Interviewer: How does a nanobody grip a site where greasy side chains lie among acids and bases? The target is a DUF5615 domain-containing protein from Sphingomonadaceae.

Target sequence: MKFFADHCVPESACKLLEGRGHTVIRLRDVLPTDTPDPIVAKAAQDSDAILLTHDGDFKAVAPRIPIGQRNRFRKLSKVHLAVEHVKSESRLGEAITLVEFEWVSAQKRRDRRVHVVVQPSVIKTHR

Starting nanobody: EVQLVESGGGLVQAGGSLRLSCVASGIDSGGFFAAWYRQPPGNERDWVATIIDDYTAYADSVKGRFTVSRDNAKNTLYLQMNSLEPEDTATYYCWDFGYLIWGQGTLVTVSS

Predicted complex (target, then binder):
């Protein structure tokens, strides 16, 4: 899988994904940190990447997208780390097998979208 | 197969201008996501500019002097470089986010 790591994602979480054979693009290396969220979302979706972020606002990208363009982001895959930053690596490590399973399952669906929310005690999937 | 080919580099005096091109082949016309990087002699590659649809972003060192643009019909990315300084001397590379590929580079030399 290919991940776009938001600037708030710790390097240790990026290295965990790379250690499992995934490609990680650190958005801080290719975009300014003040890049608008809809632009980040478009870059991830159009690159067939999973957006890895702490920012819950990407979960609700639709309010920042013009109403007539909301269908353009139906295929955005996202893993939301809804945990303290210091826990990102450990919680991602507990969730990554589920994310990988959801990716394989998503290839059988029309929208091919993964949406996982990692919370301190629970991992939620949205289809 | 996807390939990126940069061109338009050369020798230019300080204060001058150059326009670089990056031509993509093997890409569908609607999926070109590219950035310009540069590698000064003896240094690492540095990010220069990115374009995603109509959004553009620039490194602070080139802001106001460089302009990135594209022509989707030709699958071509452009970098217009104005007010060139000797510190802009580098090999300039095109890079595509979607395919994770580099071009071969084009050398820009800015003389004082």

Designer: It has to cover nonpolar surface while accommodating charges that are costly to strip of water. The structures here are all models, and every effect on binding is calculated, not measured. Numbering runs sequentially along each chain, without an antibody scheme.

Interviewer: What does Y55R do in the binder's CDR2?

Designer: Predicted affinity falls sharply. Tyr55 lies against the target's Thr35, Pro36 and Ile39 and hydrogen-bonds to Thr35. With arginine, the binder has no reliable modelled placement. A flexible, charged chain is probably a poor cover for this largely nonpolar patch. The start remains the running best.

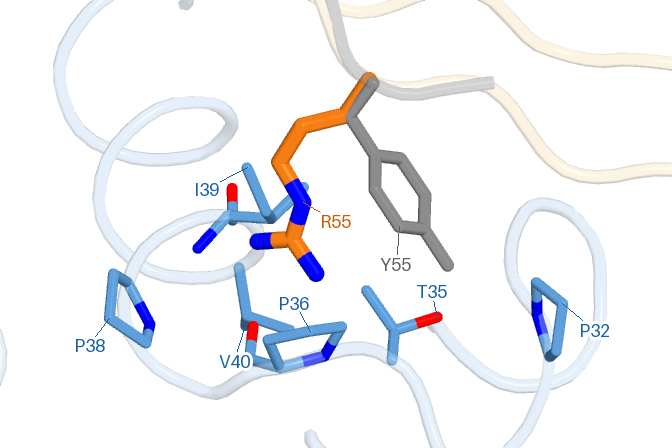
Y55R laid onto the earlier design's pose, with the old side chain gray, the new one orange and target residues, including Thr35, Pro36 and Ile39, blue. Throughout, dashed lines are the polar contacts of just the one model drawn; the text goes by what most predictions agree on, which may be fewer bonds.

Interviewer: And F97L, in CDR3?

Designer: Computed binding is about level. Phe97 touches the target's Val30, whereas leucine meets Ile25 and Ser47 instead. That looks like an even trade, and the mutation is not kept.

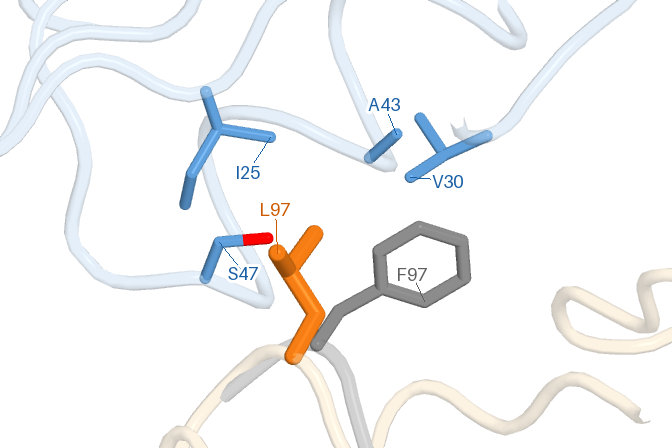
F97L with the target's Ile25, Val30, Ala43 and Ser47.

Interviewer: What about F97M?

Designer: Predicted affinity increases greatly, making this the running best. Met97 trades Val30 for the target's Ser47, and its backbone hydrogen-bonds to Lys2. Elsewhere, binder Asp28 gains a salt bridge to target Arg72 and binder Trp47 bonds to Val30's backbone, while Tyr55 loses its hydrogen bond. The flexible methionine may let the whole interface settle differently.

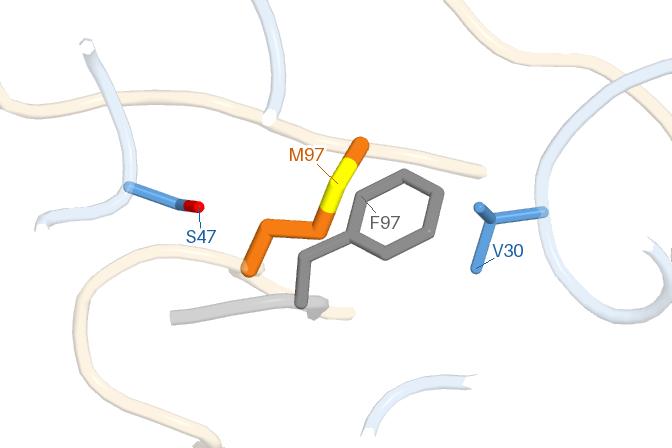
F97M with the target's Val30 and Ser47.

Interviewer: How does Y55H fare?

Designer: Computed binding goes down steeply, so Tyr55 stays. Tyrosine covers the target's Thr35, Pro36 and Ile39, but the histidine variant cannot be placed with confidence. Its smaller, more polar ring presumably suits that surface poorly.

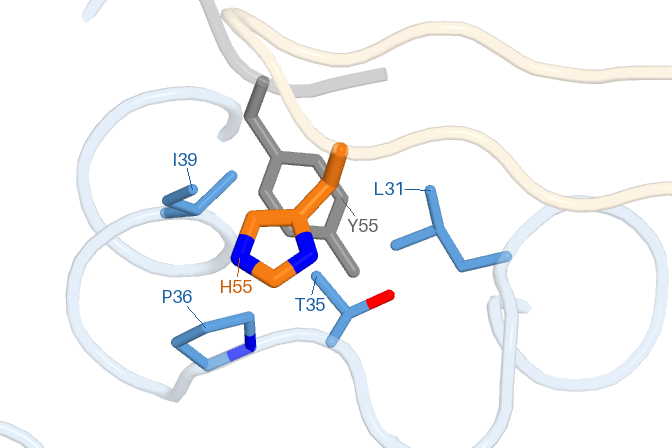
Y55H with the target's Leu31, Thr35, Pro36 and Ile39.

Interviewer: And A57T, also in CDR2?

Designer: It is expected to hurt badly and is dropped. Both alanine and threonine touch the target's Pro32, but the binder loses its Asp28 salt bridge and Met97 backbone bond. The branched side chain may nudge the binder out of position.

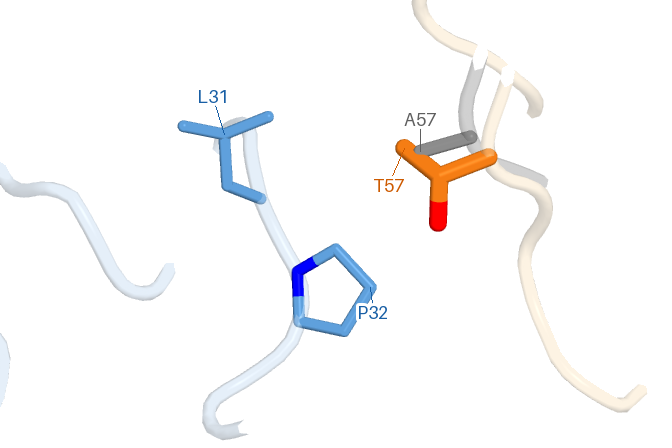
A57T with the target's Leu31 and Pro32.

Interviewer: What does Y55R do now that Met97 is present?

Designer: Predicted affinity again decreases greatly. Tyrosine's contacts with the target's Thr35, Pro36 and Ile39 give way to an uncertain binding arrangement. Met97 does not appear to compensate, and the running best stands.

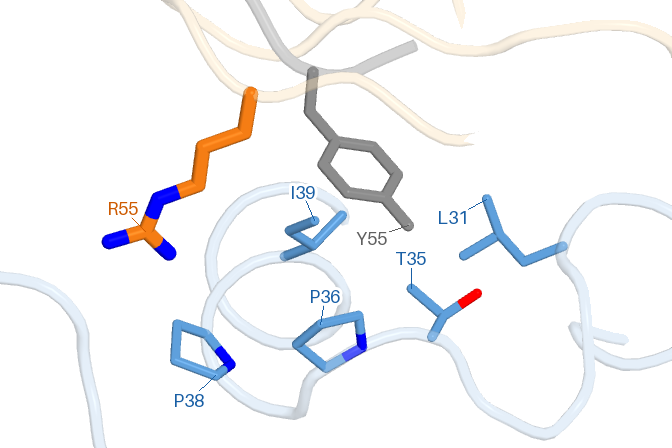
Y55R with the target's Leu31, Thr35, Pro36, Pro38 and Ile39.

Interviewer: What about G98K in CDR3?

Designer: Predicted affinity rises, and Lys98 is carried forward. Glycine offers only a backbone hydrogen bond to the target's Lys2. Lysine keeps it, reaches Ser47 and forms a salt bridge with Asp48. Binder Ile52 gains contact with Ile39 and Met97 with Val30, though the Asp28 salt bridge goes. Having a side chain here plausibly fills unused space.

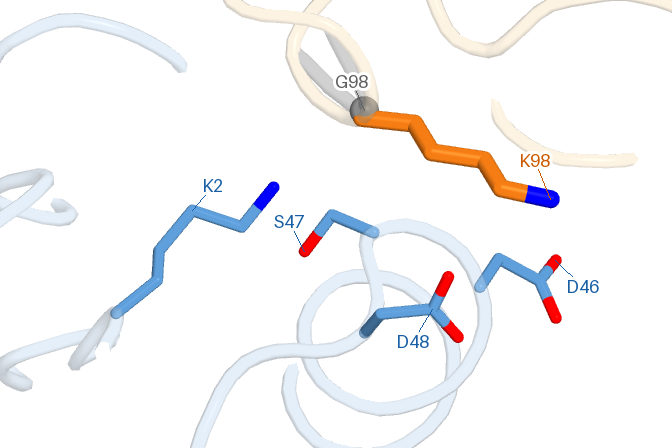
G98K with the target's Lys2, Asp46, Ser47 and Asp48.

Interviewer: And F32L, in CDR1?

Designer: Computed binding barely moves, and Phe32 stays. Neither side chain touches the target consistently, which may explain the indifference. Binder Met97 loses contact with the target's Phe4, Ile25 and Ser47 at no evident cost.

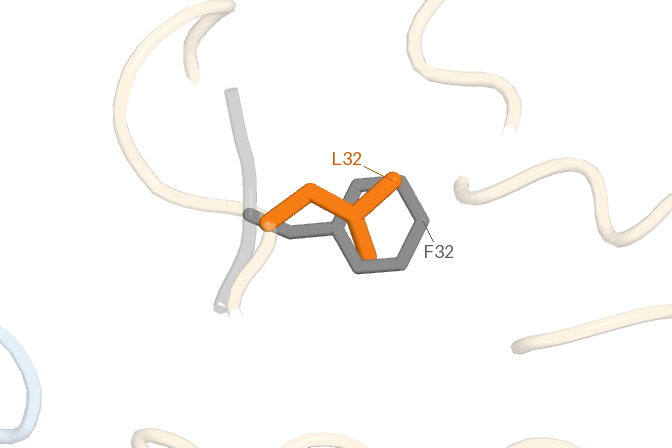
F32L, with no target residue close enough to be drawn.

Interviewer: What happens with K98Y?

Designer: Predicted affinity is essentially unchanged. Tyrosine retains the backbone bond to the target's Lys2 and rests against Ser47 and Asp48, without the salt bridge. Binder Ile52 also loses Ile39. The positive charge therefore seems dispensable, although Lys98 remains.

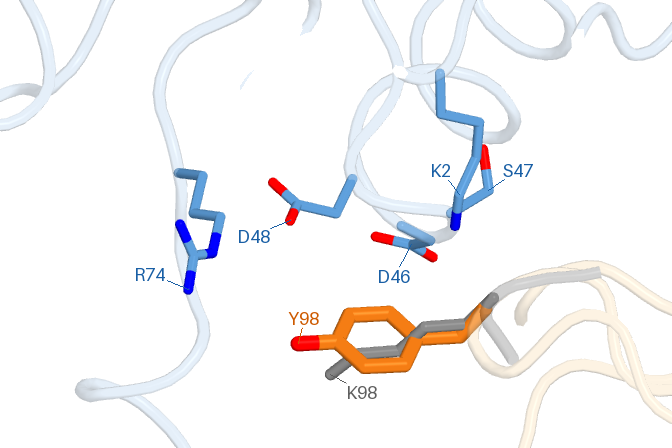
K98Y, with the old binder laid onto the new pose, near the target's Lys2, Ser47 and Asp48.

Interviewer: And L100E, further along CDR3?

Designer: That is expected to hurt, and it is not kept. Leu100 lies across the target's Lys2, Thr23 and Ile25. Glutamate gains a salt bridge to Lys2 but loses Ile25. The ion pair probably fails to repay the cost of pulling a carboxylate partly out of water.

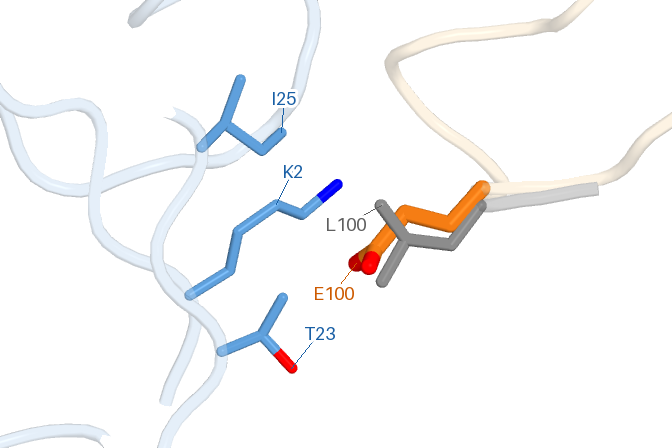
L100E with the target's Lys2, Thr23 and Ile25.

Interviewer: How about Y55F?

Designer: Computed binding holds steady, and Tyr55 is retained. Phenylalanine covers the same target residues, Thr35, Pro36 and Ile39. Set beside arginine and histidine, this suggests that the large hydrophobic ring matters and the hydroxyl is optional.

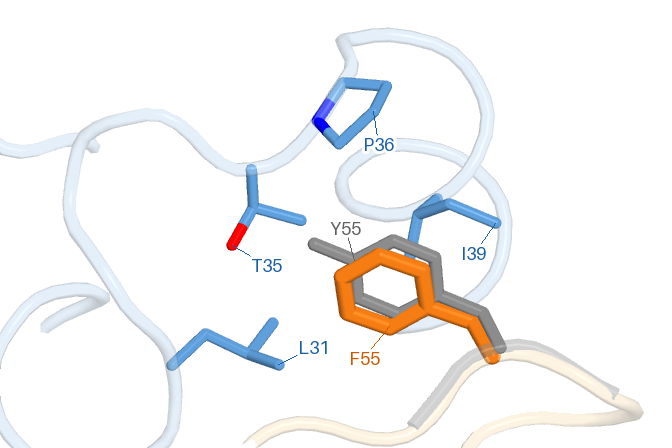
Y55F with the target's Leu31, Thr35, Pro36 and Ile39.

Interviewer: What does I52V do in CDR2?

Designer: Computed binding goes up, giving a new running best. Valine is a carbon shorter, yet touches the same target residues: Leu31, Ile39, Lys42 and Ala43. Binder Lys98 gains close contact with Asp48, while Met97 loses Phe4 and Ser47. An easier fit is possible, but these contacts don't explain the gain.

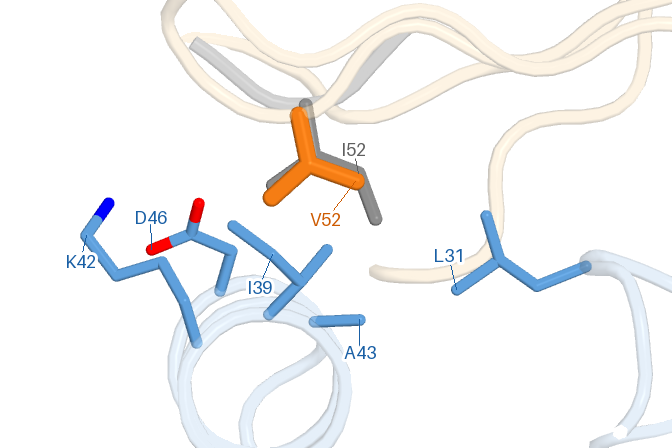
I52V with the target's Leu31, Ile39, Lys42 and Ala43.

Interviewer: And the reversion M97F?

Designer: Predicted affinity falls, so Met97 stays. Phenylalanine keeps the backbone bond to the target's Lys2 and contact with Val30, but loses Ile25. Binder Lys98 regains its salt bridge to Asp48 without making up the difference. Methionine's advantage thus seems to involve the fit of its pliable side chain, beyond the backbone bond.

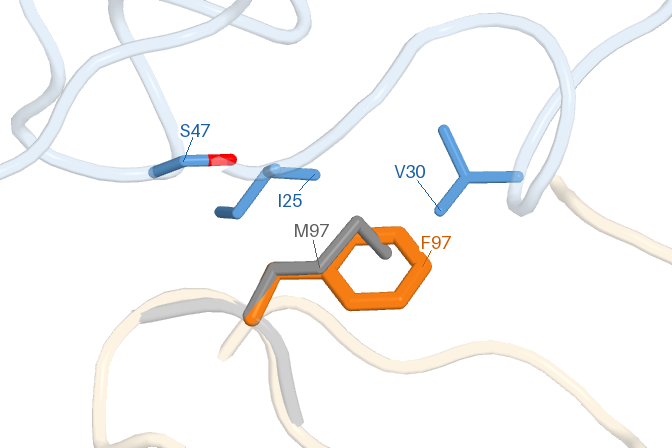
M97F with the target's Ile25, Val30 and Ser47.

Interviewer: What about K98L?

Designer: Predicted affinity is much the same, and lysine stays. Leucine gives up the target's Asp48 but preserves the Ser47 contact and the backbone bond to Lys2. Lysine, tyrosine and leucine all share these features, which may be what this position needs.

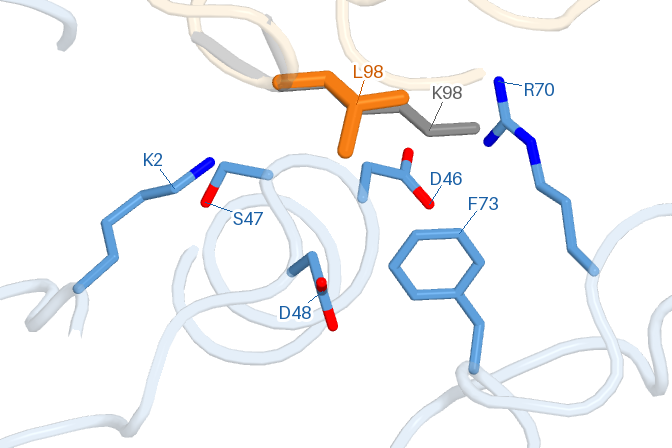
K98L, with the old binder laid onto the new pose, near the target's Lys2, Ser47 and Asp48.

Interviewer: And W95Y, at the base of CDR3?

Designer: There is little change in computed binding, and Trp95 is retained. Tryptophan touches the target's Ile25 and Val30, while tyrosine makes no lasting contact. The contacts don't account for this tolerance, though binder Met97 covering the same residues might.

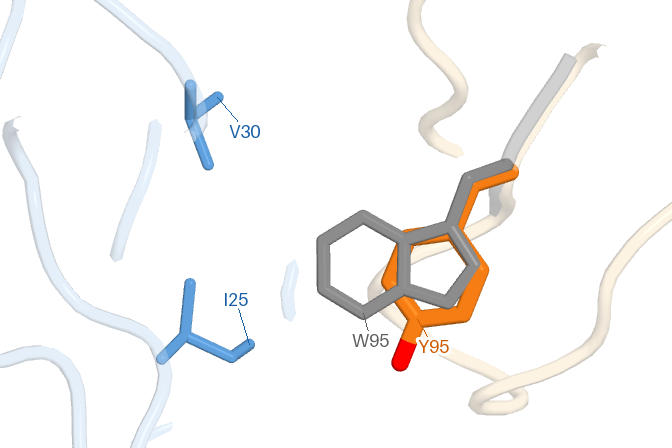
W95Y with the target's Ile25 and Val30.

Interviewer: How does L100P fare?

Designer: Predicted affinity decreases sharply, leaving the running best as it is. Leucine here touches the target's Lys2 and Thr23, whereas proline holds no steady contact. Binder Phe33 loses Ser47, Val52 loses Leu31, and Met97 exchanges Val30 for Phe4 and Ser47. Such widespread shifts suggest that proline's constrained backbone distorts the loop.

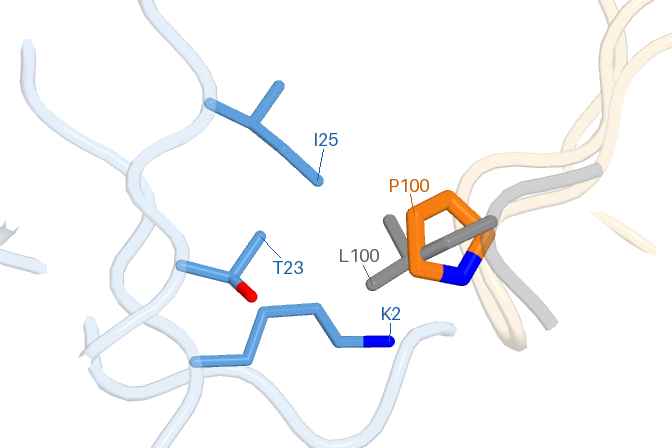
L100P with the target's Lys2, Thr23 and Ile25.

Interviewer: What about F33P in CDR1?

Designer: Computed binding stays about even, and the mutation is not adopted. Phe33 meets the target's Ala43, Asp46 and Ser47, and proline keeps Ala43 and Asp46. Binder Met97 picks up Ala43 and Ser47, and Lys98 trades close packing with Asp48 for a salt bridge. Meanwhile Val52 loses Leu31 and Asp53 loses its salt bridge to Arg72. The changes appear to cancel.

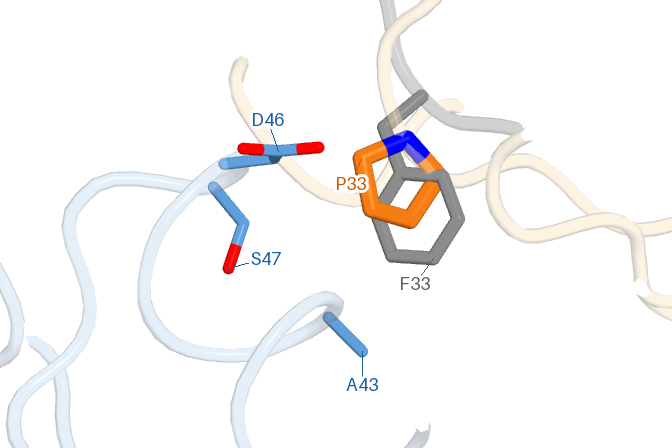
F33P with the target's Ala43, Asp46 and Ser47.

Interviewer: And F33Y?

Designer: Computed binding goes down, so Phe33 stays. Tyrosine fails to hold phenylalanine's contacts with the target's Ala43, Asp46 and Ser47, and binder Lys98 again switches to a salt bridge with Asp48. Since the smaller proline is tolerated, the added hydroxyl may be too long or too polar for this spot.

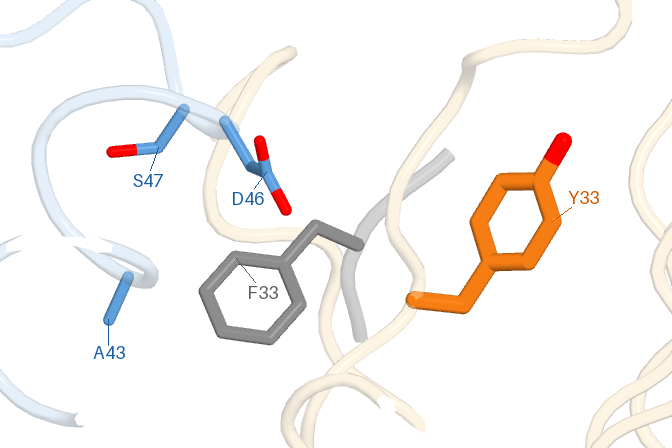
F33Y with the target's Ala43, Asp46 and Ser47.

Interviewer: What does L100Y do?

Designer: It is expected neither to help nor to hurt, and Leu100 remains. Tyrosine keeps the target's Thr23 and swaps Lys2 for Ile25. Either an aliphatic chain or an aromatic ring seems able to cover this strand surface.

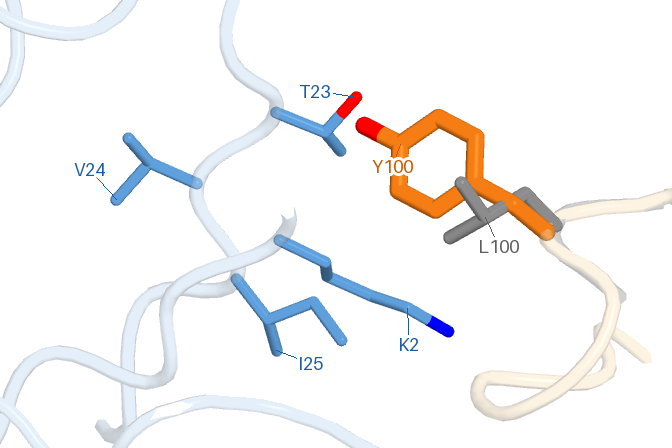
L100Y with the target's Lys2, Thr23, Val24 and Ile25.

Interviewer: Which design is best overall?

Designer: The one carrying I52V+F97M+G98K. Its predicted affinity is far above the start's, and its interface is modelled with confidence.

Final nanobody: EVQLVESGGGLVQAGGSLRLSCVASGIDSGGFFAAWYRQPPGNERDWVATIVDDYTAYADSVKGRFTVSRDNAKNTLYLQMNSLEPEDTATYYCWDMKYLIWGQGTLVTVSS

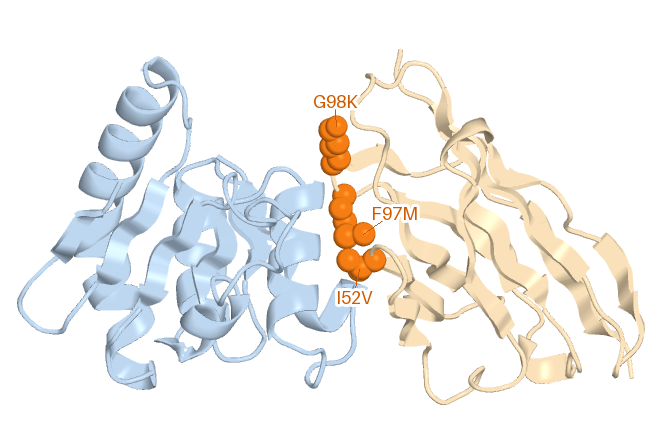
The whole final complex, with the target pale blue, the binder pale orange and side chains that differ from the start as orange spheres.

Interviewer: So what does this target want from a binder?

Designer: The predictions favor well-fitted, mostly nonpolar coverage. In CDR2, that means tyrosine or phenylalanine at 55 over the target's Pro36 and Ile39, valine at 52 against Leu31 and Ala43, and small alanine at 57 beside Pro32. In CDR1, phenylalanine or proline suits position 33.

In CDR3, they favor methionine at 97 near the target's Ile25 and Val30, and leucine or tyrosine at 100 over Thr23. Position 98 prefers a side chain that reaches Ser47, charged or not, and the backbones of 97 and 98 bond to Lys2.

Binder Tyr37, Trp47 and Thr50 hydrogen-bond to the target's backbone at Asp29 and Val30, and binder Asp53 pairs with Lys42 and Arg72, despite sitting near the like-charged Asp46. No variant tests those binder positions.

The predictions argue against arginine or histidine at 55, threonine at 57, tyrosine at 33, and glutamate or proline at 100. They also caution against giving up a good fit merely to gain a salt bridge.